# Nanobody substitutions against a bacterial PASTA domain-containing protein

The target is a bacterial PASTA domain-containing protein, possibly a single domain of it.

Target sequence: TNTLPEPKPGSDGSVTLPNFTGFTYGEVRDWLHKAGLAFKPDGTGTAVSQDESGGTTVKAGTAITVHFSR

Starting nanobody (VHH) sequence: QVQLQQSGGGLVQAGGSLRLSCAASGRTSSITYMGWFRQAPGKEREFVGGINYLLNLITYADSVRGRFTISRDDAKATVYLQMNSLKPEDTAVYYCATLAFVYNGRDYGDAYIWGQGTQVTVSS

Co-folded model of the target and the binder:
Amino acid sequence: TNTLPEPKPGSDGSVTLPNFTGFTYGEVRDWLHKAGLAFKPDGTGTAVSQDESGGTTVKAGTAITVHFSR
Amino acid sequence: QVQLQQSGGGLVQAGGSLRLSCAASGRTSSITYMGWFRQAPGKEREFVGGINYLLNLITYADSVRGRFTISRDDAKATVYLQMNSLKPEDTAVYYCATLAFVYNGRDYGDAYIWGQGTQVTVSS
């Protein structure tokens, strides 16, 4: 069963993104919100891609675009 | 529908202290994050510190750790940035920001809602 890891912001507020592919709109939104990152969805359904790749560390204050398809 | 009003700031000698305030109004019970950022002329905006209510976590940029402290007054929906041992390199416009759930007429998403900014100038 796929689950997203708990967000763990670094001491400088940066956040390393997981790979959202295969997770629902709500799961991605909730993860990003908990991480303190703005969620910018494109579409609905299941995540198929994201503008900032999984494993990328982003600065605090970053908005993350995730693309969804049914 | 969250609005942020900043206060505090001004001119201070190096080594001095200032306290900045960021008062939220509107749907303040939905606030999950409050951050402080700063931008000096000709530089990119940088993170100063933030409070994450969902993780119960306060973080600080390395450049301010030990000198700046974030606190909050939930009754007033206000977050404070206490700045001590100020240095000339702390000179910048300081912004507070929060995440808000917004509807753009088609979809819901998040946006950072920013305060108006307050100038902090530290003279040597």

The site on the target spans a helical face (Tyr25, Arg29, His33, Lys34), a turn (Gly36, Leu37), a strand (Ala38 to Pro41) and loops around Pro9, Ser11 and Gly61. Numbering is sequential along each chain and follows no antibody scheme.

All structures and binding effects here, however believable, are computed and not measured. Each variant is made from the baseline, the best design so far, and substitutions are always in the binder.

## 1. Positions 54, 57 and 99

Proline in place of Leu54, arginine in place of Leu57 and isoleucine in place of Leu99 score below the starting design. The leucines lie against target Lys34, Pro9 and Gly36 to Ala38, respectively. The variant cannot be placed reliably, and no single substitution can be blamed.

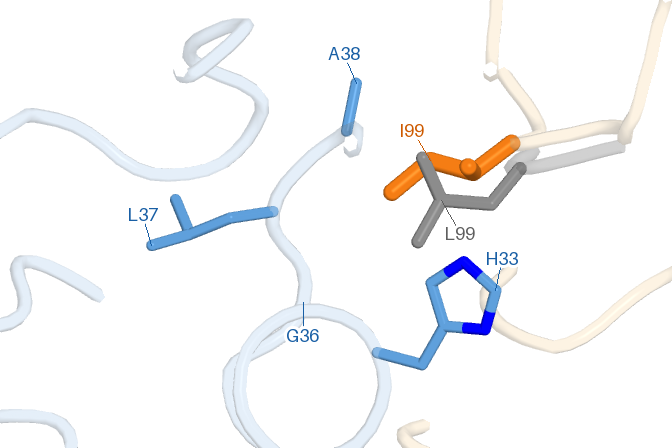
Isoleucine (orange) in place of Leu99 (gray), with target His33, Gly36, Leu37 and Ala38 in blue. Throughout, dashed lines are the polar contacts of just the one model drawn; a bond that most other predictions lack is treated as absent in the text.

## 2. Position 33

Arginine in place of Tyr33 brings a large predicted loss. The CDR1 tyrosine rests on target Gly36, a turn that may suit a ring better than a flexible cation. No dependable complex emerges.

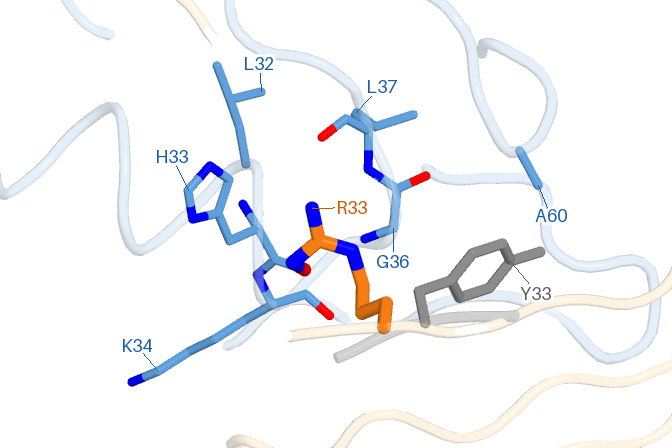
Arginine in place of Tyr33, near target His33 and Gly36.

## 3. Position 55

Glycine in place of Leu55 is expected to reduce affinity. This CDR2 leucine touches target Pro9 and Lys34, so removing it probably costs nonpolar contact, though the new binding mode is uncertain.

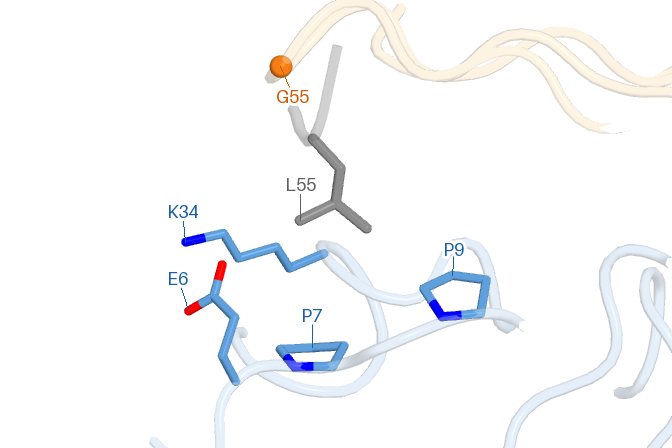
Glycine in place of Leu55, overlaid on the earlier pose beside target Pro9 and Lys34.

## 4. Position 112

Phenylalanine in place of Tyr112 brings a large predicted gain. The CDR3 ring stays against target Ala38 and Gly61 but gives up hydrogen bonds to the Gly36 and Gly61 backbone. Perhaps those bonds do not repay the cost of burying a hydroxyl. Binder Thr59 and Asp107 also gain contact with target Ser11 and Tyr25, respectively. This variant becomes the baseline.

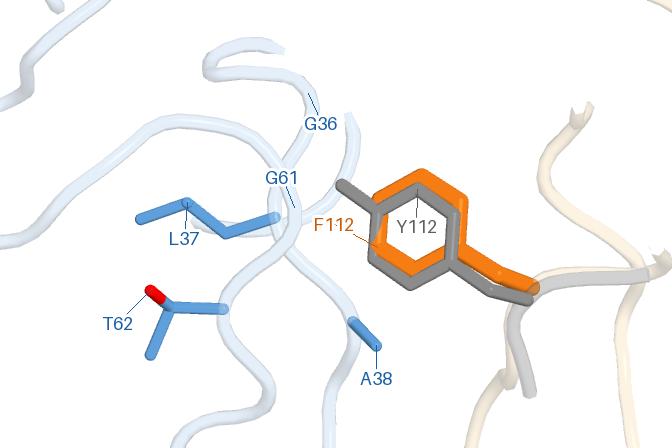
Phenylalanine in place of Tyr112, with target Gly36, Ala38 and Gly61.

## 5. Position 32

Leucine in place of Thr32 scores far below the new baseline. Leucine reaches target His33 but cannot supply the CDR1 threonine's hydrogen bond, which may help align the binder. Binder Phe37 also leaves target Gly61, and Thr59 leaves target Ser11 and Gly13.

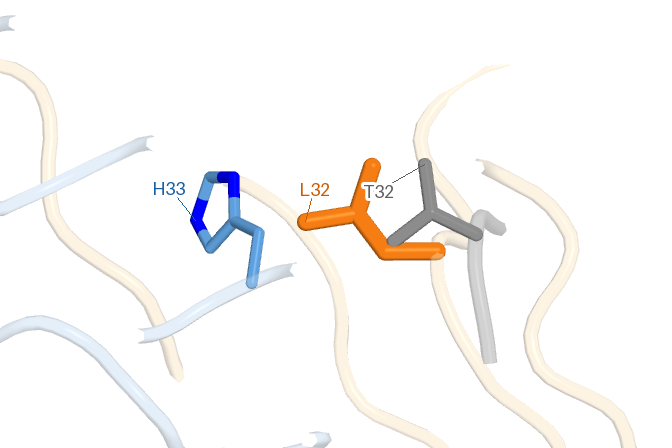
Leucine in place of Thr32 beside target His33, with the old binder overlaid on the new pose.

## 6. Position 54

With glycine in place of Leu54, the predicted effect is strongly negative. The side chain that leans on target Lys34 is gone, and the docking becomes uncertain. Glycine may also loosen CDR2.

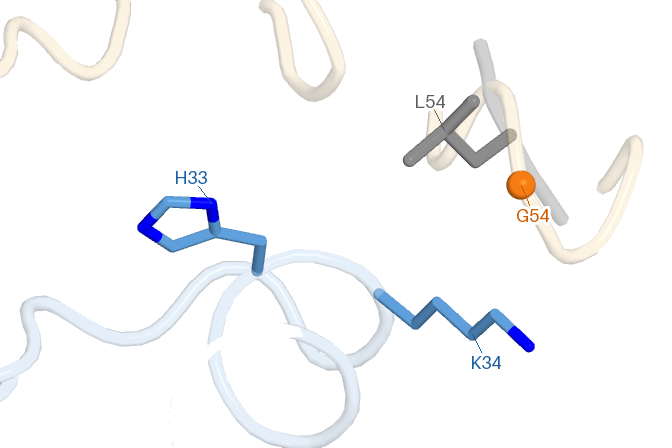
Glycine in place of Leu54, near target His33 and Lys34.

## 7. Positions 52, 110 and 112

Glutamate in place of Asn52, phenylalanine in place of Asp110 and tryptophan in place of Phe112 give a large predicted loss. In the baseline, Asn52 hydrogen-bonds to the target's Lys34 backbone, Asp110 bonds to target His33 and Phe39, and Phe112 covers target Ala38 and Gly61. Every replacement is larger, so crowding is plausible, but there is no reliable structure to confirm it.

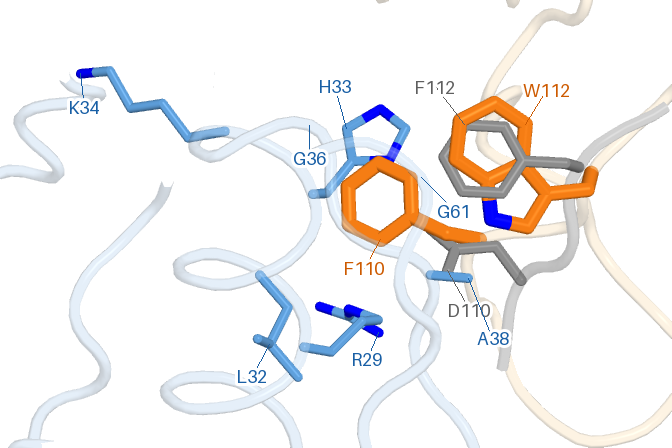
Tryptophan in place of Phe112 and phenylalanine in place of Asp110, overlaid on the earlier pose near target His33, Ala38 and Gly61.

## 8. Positions 101, 107 and 108

Arginine in place of Phe101, phenylalanine in place of Asp107 and aspartate in place of Tyr108 score about level with the baseline, which is kept. Position 101 lets go of target His33, and position 108 loses its backbone hydrogen bond to target Tyr25. Phe107 may compensate: it keeps target Tyr25 and trades Pro41 for Arg29 and Phe39.

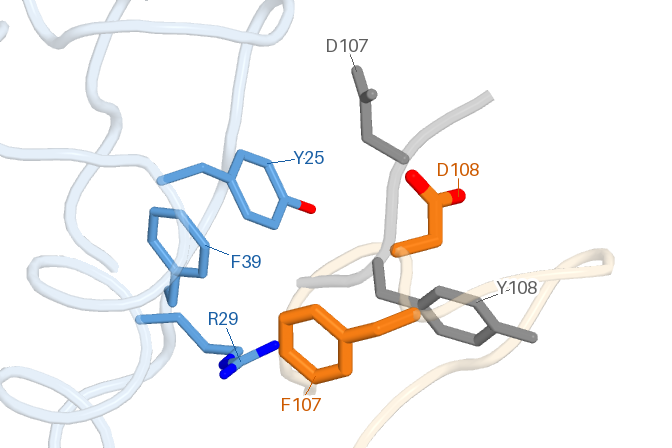
Phenylalanine in place of Asp107 and aspartate in place of Tyr108 near target Tyr25, Arg29 and Phe39, with the old binder overlaid on the new pose.

## 9. Position 110

Glutamate in place of Asp110 is expected to reduce affinity. The hydrogen bonds to target His33 and Phe39 survive, and a backbone bond to Lys40 appears. However, the binder shifts, perhaps to fit the extra methylene. Its Thr32 loses the bond to target His33, its Tyr33 moves from target Gly36 to His33, and its Phe37 leaves target Gly61.

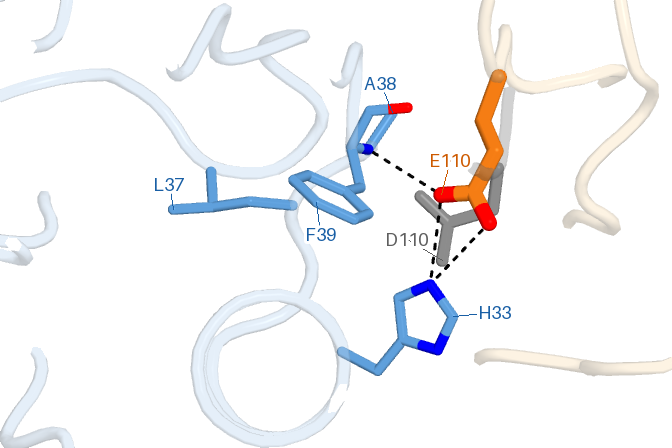
Glutamate in place of Asp110, with target His33, Ala38 and Phe39.

## 10. Positions 55, 99 and 109

Phenylalanine in place of Leu55, arginine in place of Leu99 and asparagine in place of Gly109 score far below the baseline. Phe55 exchanges target Pro9 for His33, Arg99 bonds to the target backbone at His33 and Leu37, and Asn109 meets target Lys40. These and other new contacts apparently fail to offset those lost by binder Thr32, Phe37 and Leu54.

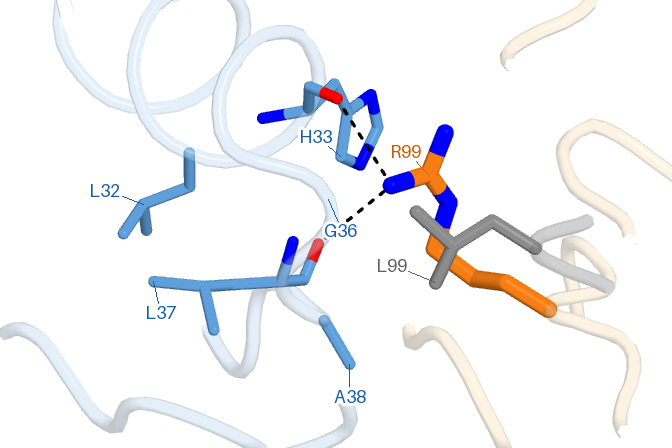
Arginine in place of Leu99, with target His33, Leu37 and Ala38.

## 11. Positions 30, 34 and 54

Aspartate in place of Ser30, arginine in place of Met34 and glycine in place of Leu54 produce a large predicted loss. Neither CDR1 position engages the target steadily, before or after, and Gly54 only grazes target Lys34. Variant 6 suggests that the glycine alone could account for the drop.

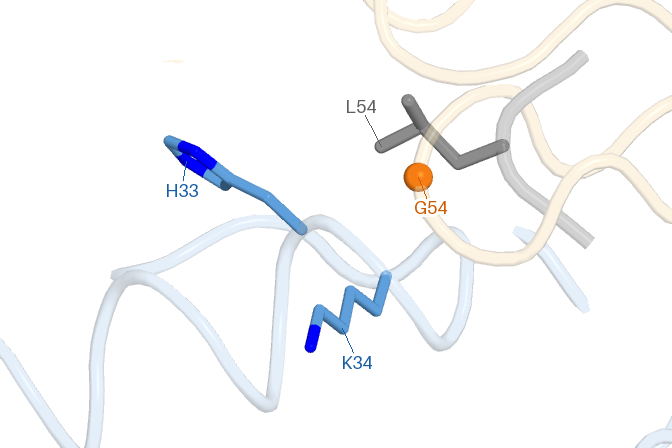
Glycine in place of Leu54, beside target His33 and Lys34.

## 12. Position 108

Lysine in place of Tyr108 leaves predicted affinity essentially unchanged and is not carried forward. The hydrogen bond to target Tyr25 persists, presumably because it comes from the binder's backbone.

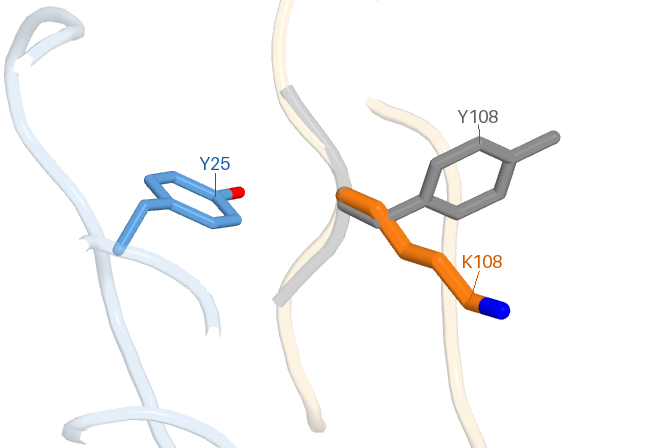
Lysine in place of Tyr108, next to target Tyr25.

## 13. Position 108

For phenylalanine in place of Tyr108, the predicted effect is strongly negative. The bond to target Tyr25 disappears, along with contacts made by binder Thr32, Phe37 and Thr59. Variant 8 tolerates losing that bond, and the contacts do not explain why removing a hydroxyl disturbs so much.

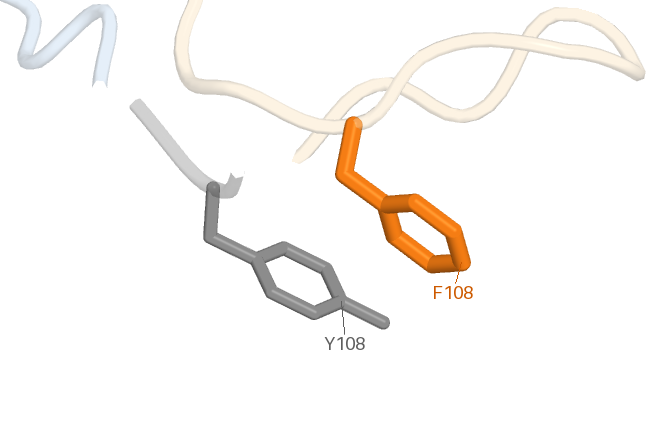
Phenylalanine in place of Tyr108, with the old binder overlaid on the new pose and no target residue near enough to draw.

## 14. Positions 52, 55 and 107

Tyrosine in place of Asn52, glutamine in place of Leu55 and leucine in place of Asp107 score below the baseline. Tyr52 settles on target Pro9, Ala35 and Gly36, while Gln55 takes over the bond to the Lys34 backbone at the expense of the leucine's packing. Leu107 slides from target Tyr25 toward Asp42 and Gly43. Contacts lost by binder Thr32, Phe37 and Thr59 may contribute.

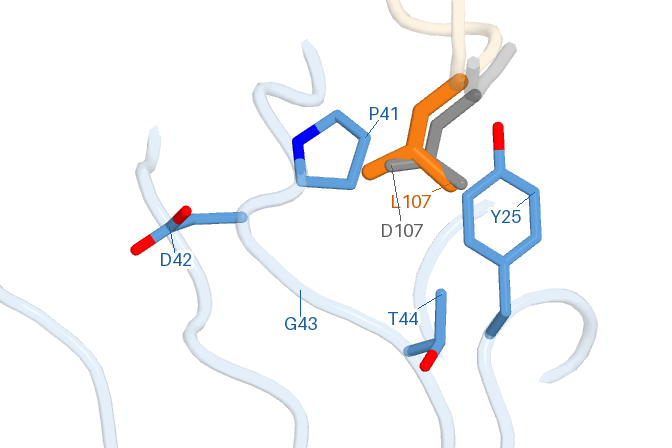
Leucine in place of Asp107, with target Tyr25, Pro41, Asp42 and Gly43.

## 15. Positions 54, 101 and 109

Valine in place of Leu54, tyrosine in place of Phe101 and aspartate in place of Gly109 are expected to reduce affinity sharply. Val54 and Tyr101 still meet target Lys34 and His33, and Asp109 adds a salt bridge to target Lys40. Binder Phe37 loses target Gly61, but the contacts otherwise offer little explanation.

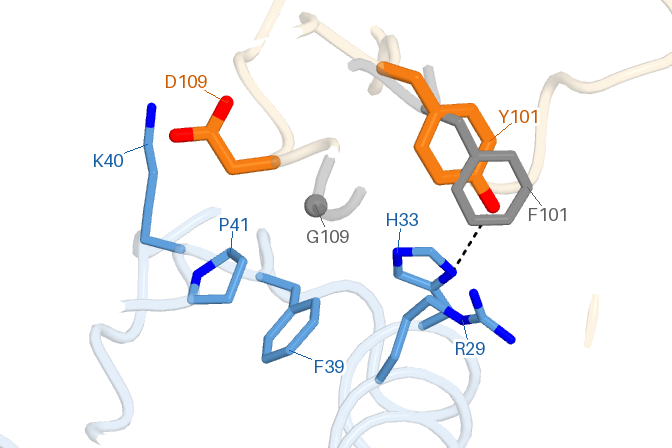
Aspartate in place of Gly109 and tyrosine in place of Phe101, near target His33, Phe39 and Lys40.

## 16. Position 33

Lysine in place of Tyr33 scores far below the baseline. As with arginine, the ring on target Gly36 is removed and no trustworthy placement results, suggesting that a long cation fits poorly here.

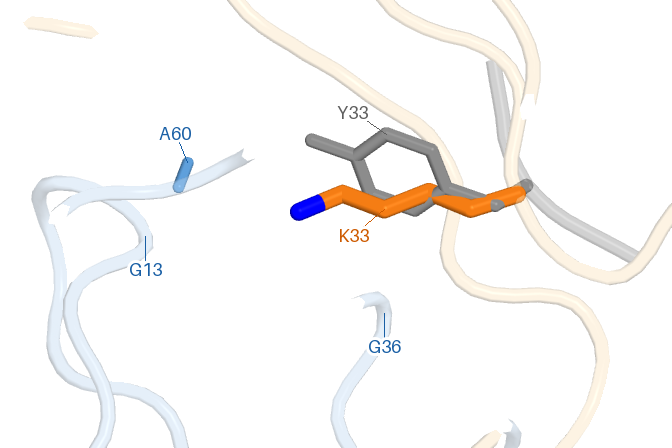
Lysine in place of Tyr33, with target Gly13, Gly36 and Ala60.

## 17. Positions 55, 107 and 110

Methionine in place of Leu55, threonine in place of Asp107 and isoleucine in place of Asp110 are expected to enhance affinity greatly. Met55 keeps target Pro9 and Lys34 and extends to Pro7, while Thr107 retains target Tyr25 and Pro41. Ile110 swaps the aspartate's side-chain hydrogen bonds for nonpolar contact across target His33, Ala38 and Phe39, preserving the backbone pairing with Phe39. Binder Asn104 gains a bond to the target's Pro41 backbone, and binder Tyr33 leaves target Gly36.

Shedding two charges may make the interface easier to bury, though no substitution is tested alone. All three are carried forward.

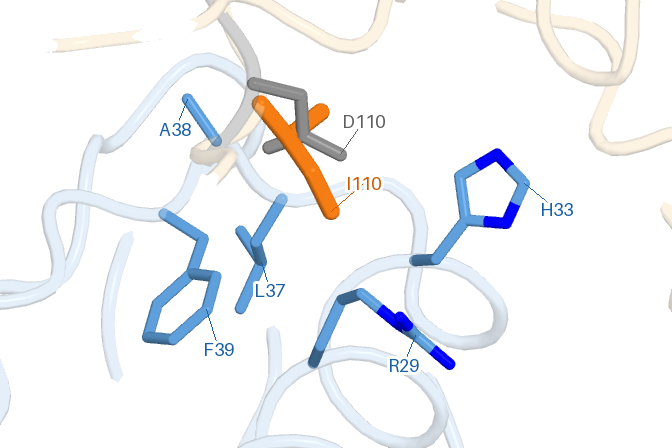
Isoleucine in place of Asp110, with target His33, Ala38 and Phe39.

## The resulting design

Variant 17 is the best overall and scores far above the start. It combines Met55, Thr107, Ile110 and Phe112.

Final sequence: QVQLQQSGGGLVQAGGSLRLSCAASGRTSSITYMGWFRQAPGKEREFVGGINYLMNLITYADSVRGRFTISRDDAKATVYLQMNSLKPEDTAVYYCATLAFVYNGRTYGIAFIWGQGTQVTVSS

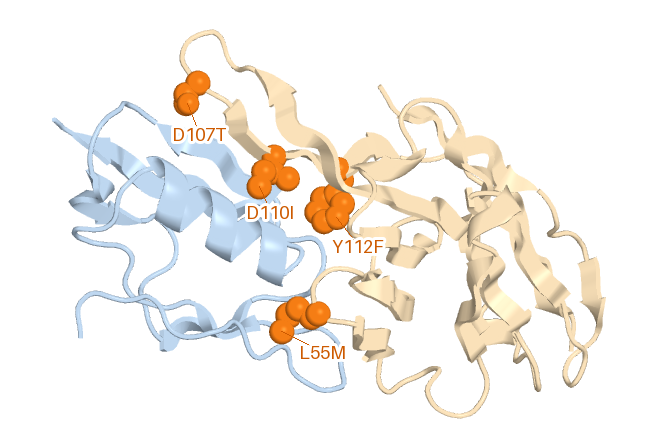
The final complex, with the target pale blue, the binder pale orange and side chains that differ from the start as orange spheres.

## What the target wants from a binder

The predictions favor nonpolar CDR3 side chains along the target's turn and strand: Leu99, Ile110 with its backbone paired to target Phe39, and Phe112, the only gain isolated to one substitution. In CDR2 they favor sizeable aliphatic side chains, Leu54 and leucine or methionine at 55, over target Lys34 and Pro9. Small polar residues at binder positions 32 and 52 supply hydrogen bonds to the helix, and framework Tyr60 and Arg65 hold target Ser11. Framework Phe37 on target Gly61 appears to mark a favorable pose, since every lower-scoring variant with a defined pose loses that contact.

The predictions disfavor glycine at binder positions 54 and 55, arginine or lysine at 33, leucine at 32, glutamate at 110 and phenylalanine at 108, where lysine is tolerated. They also weigh against adding hydrogen bonds or salt bridges at the cost of the existing fit.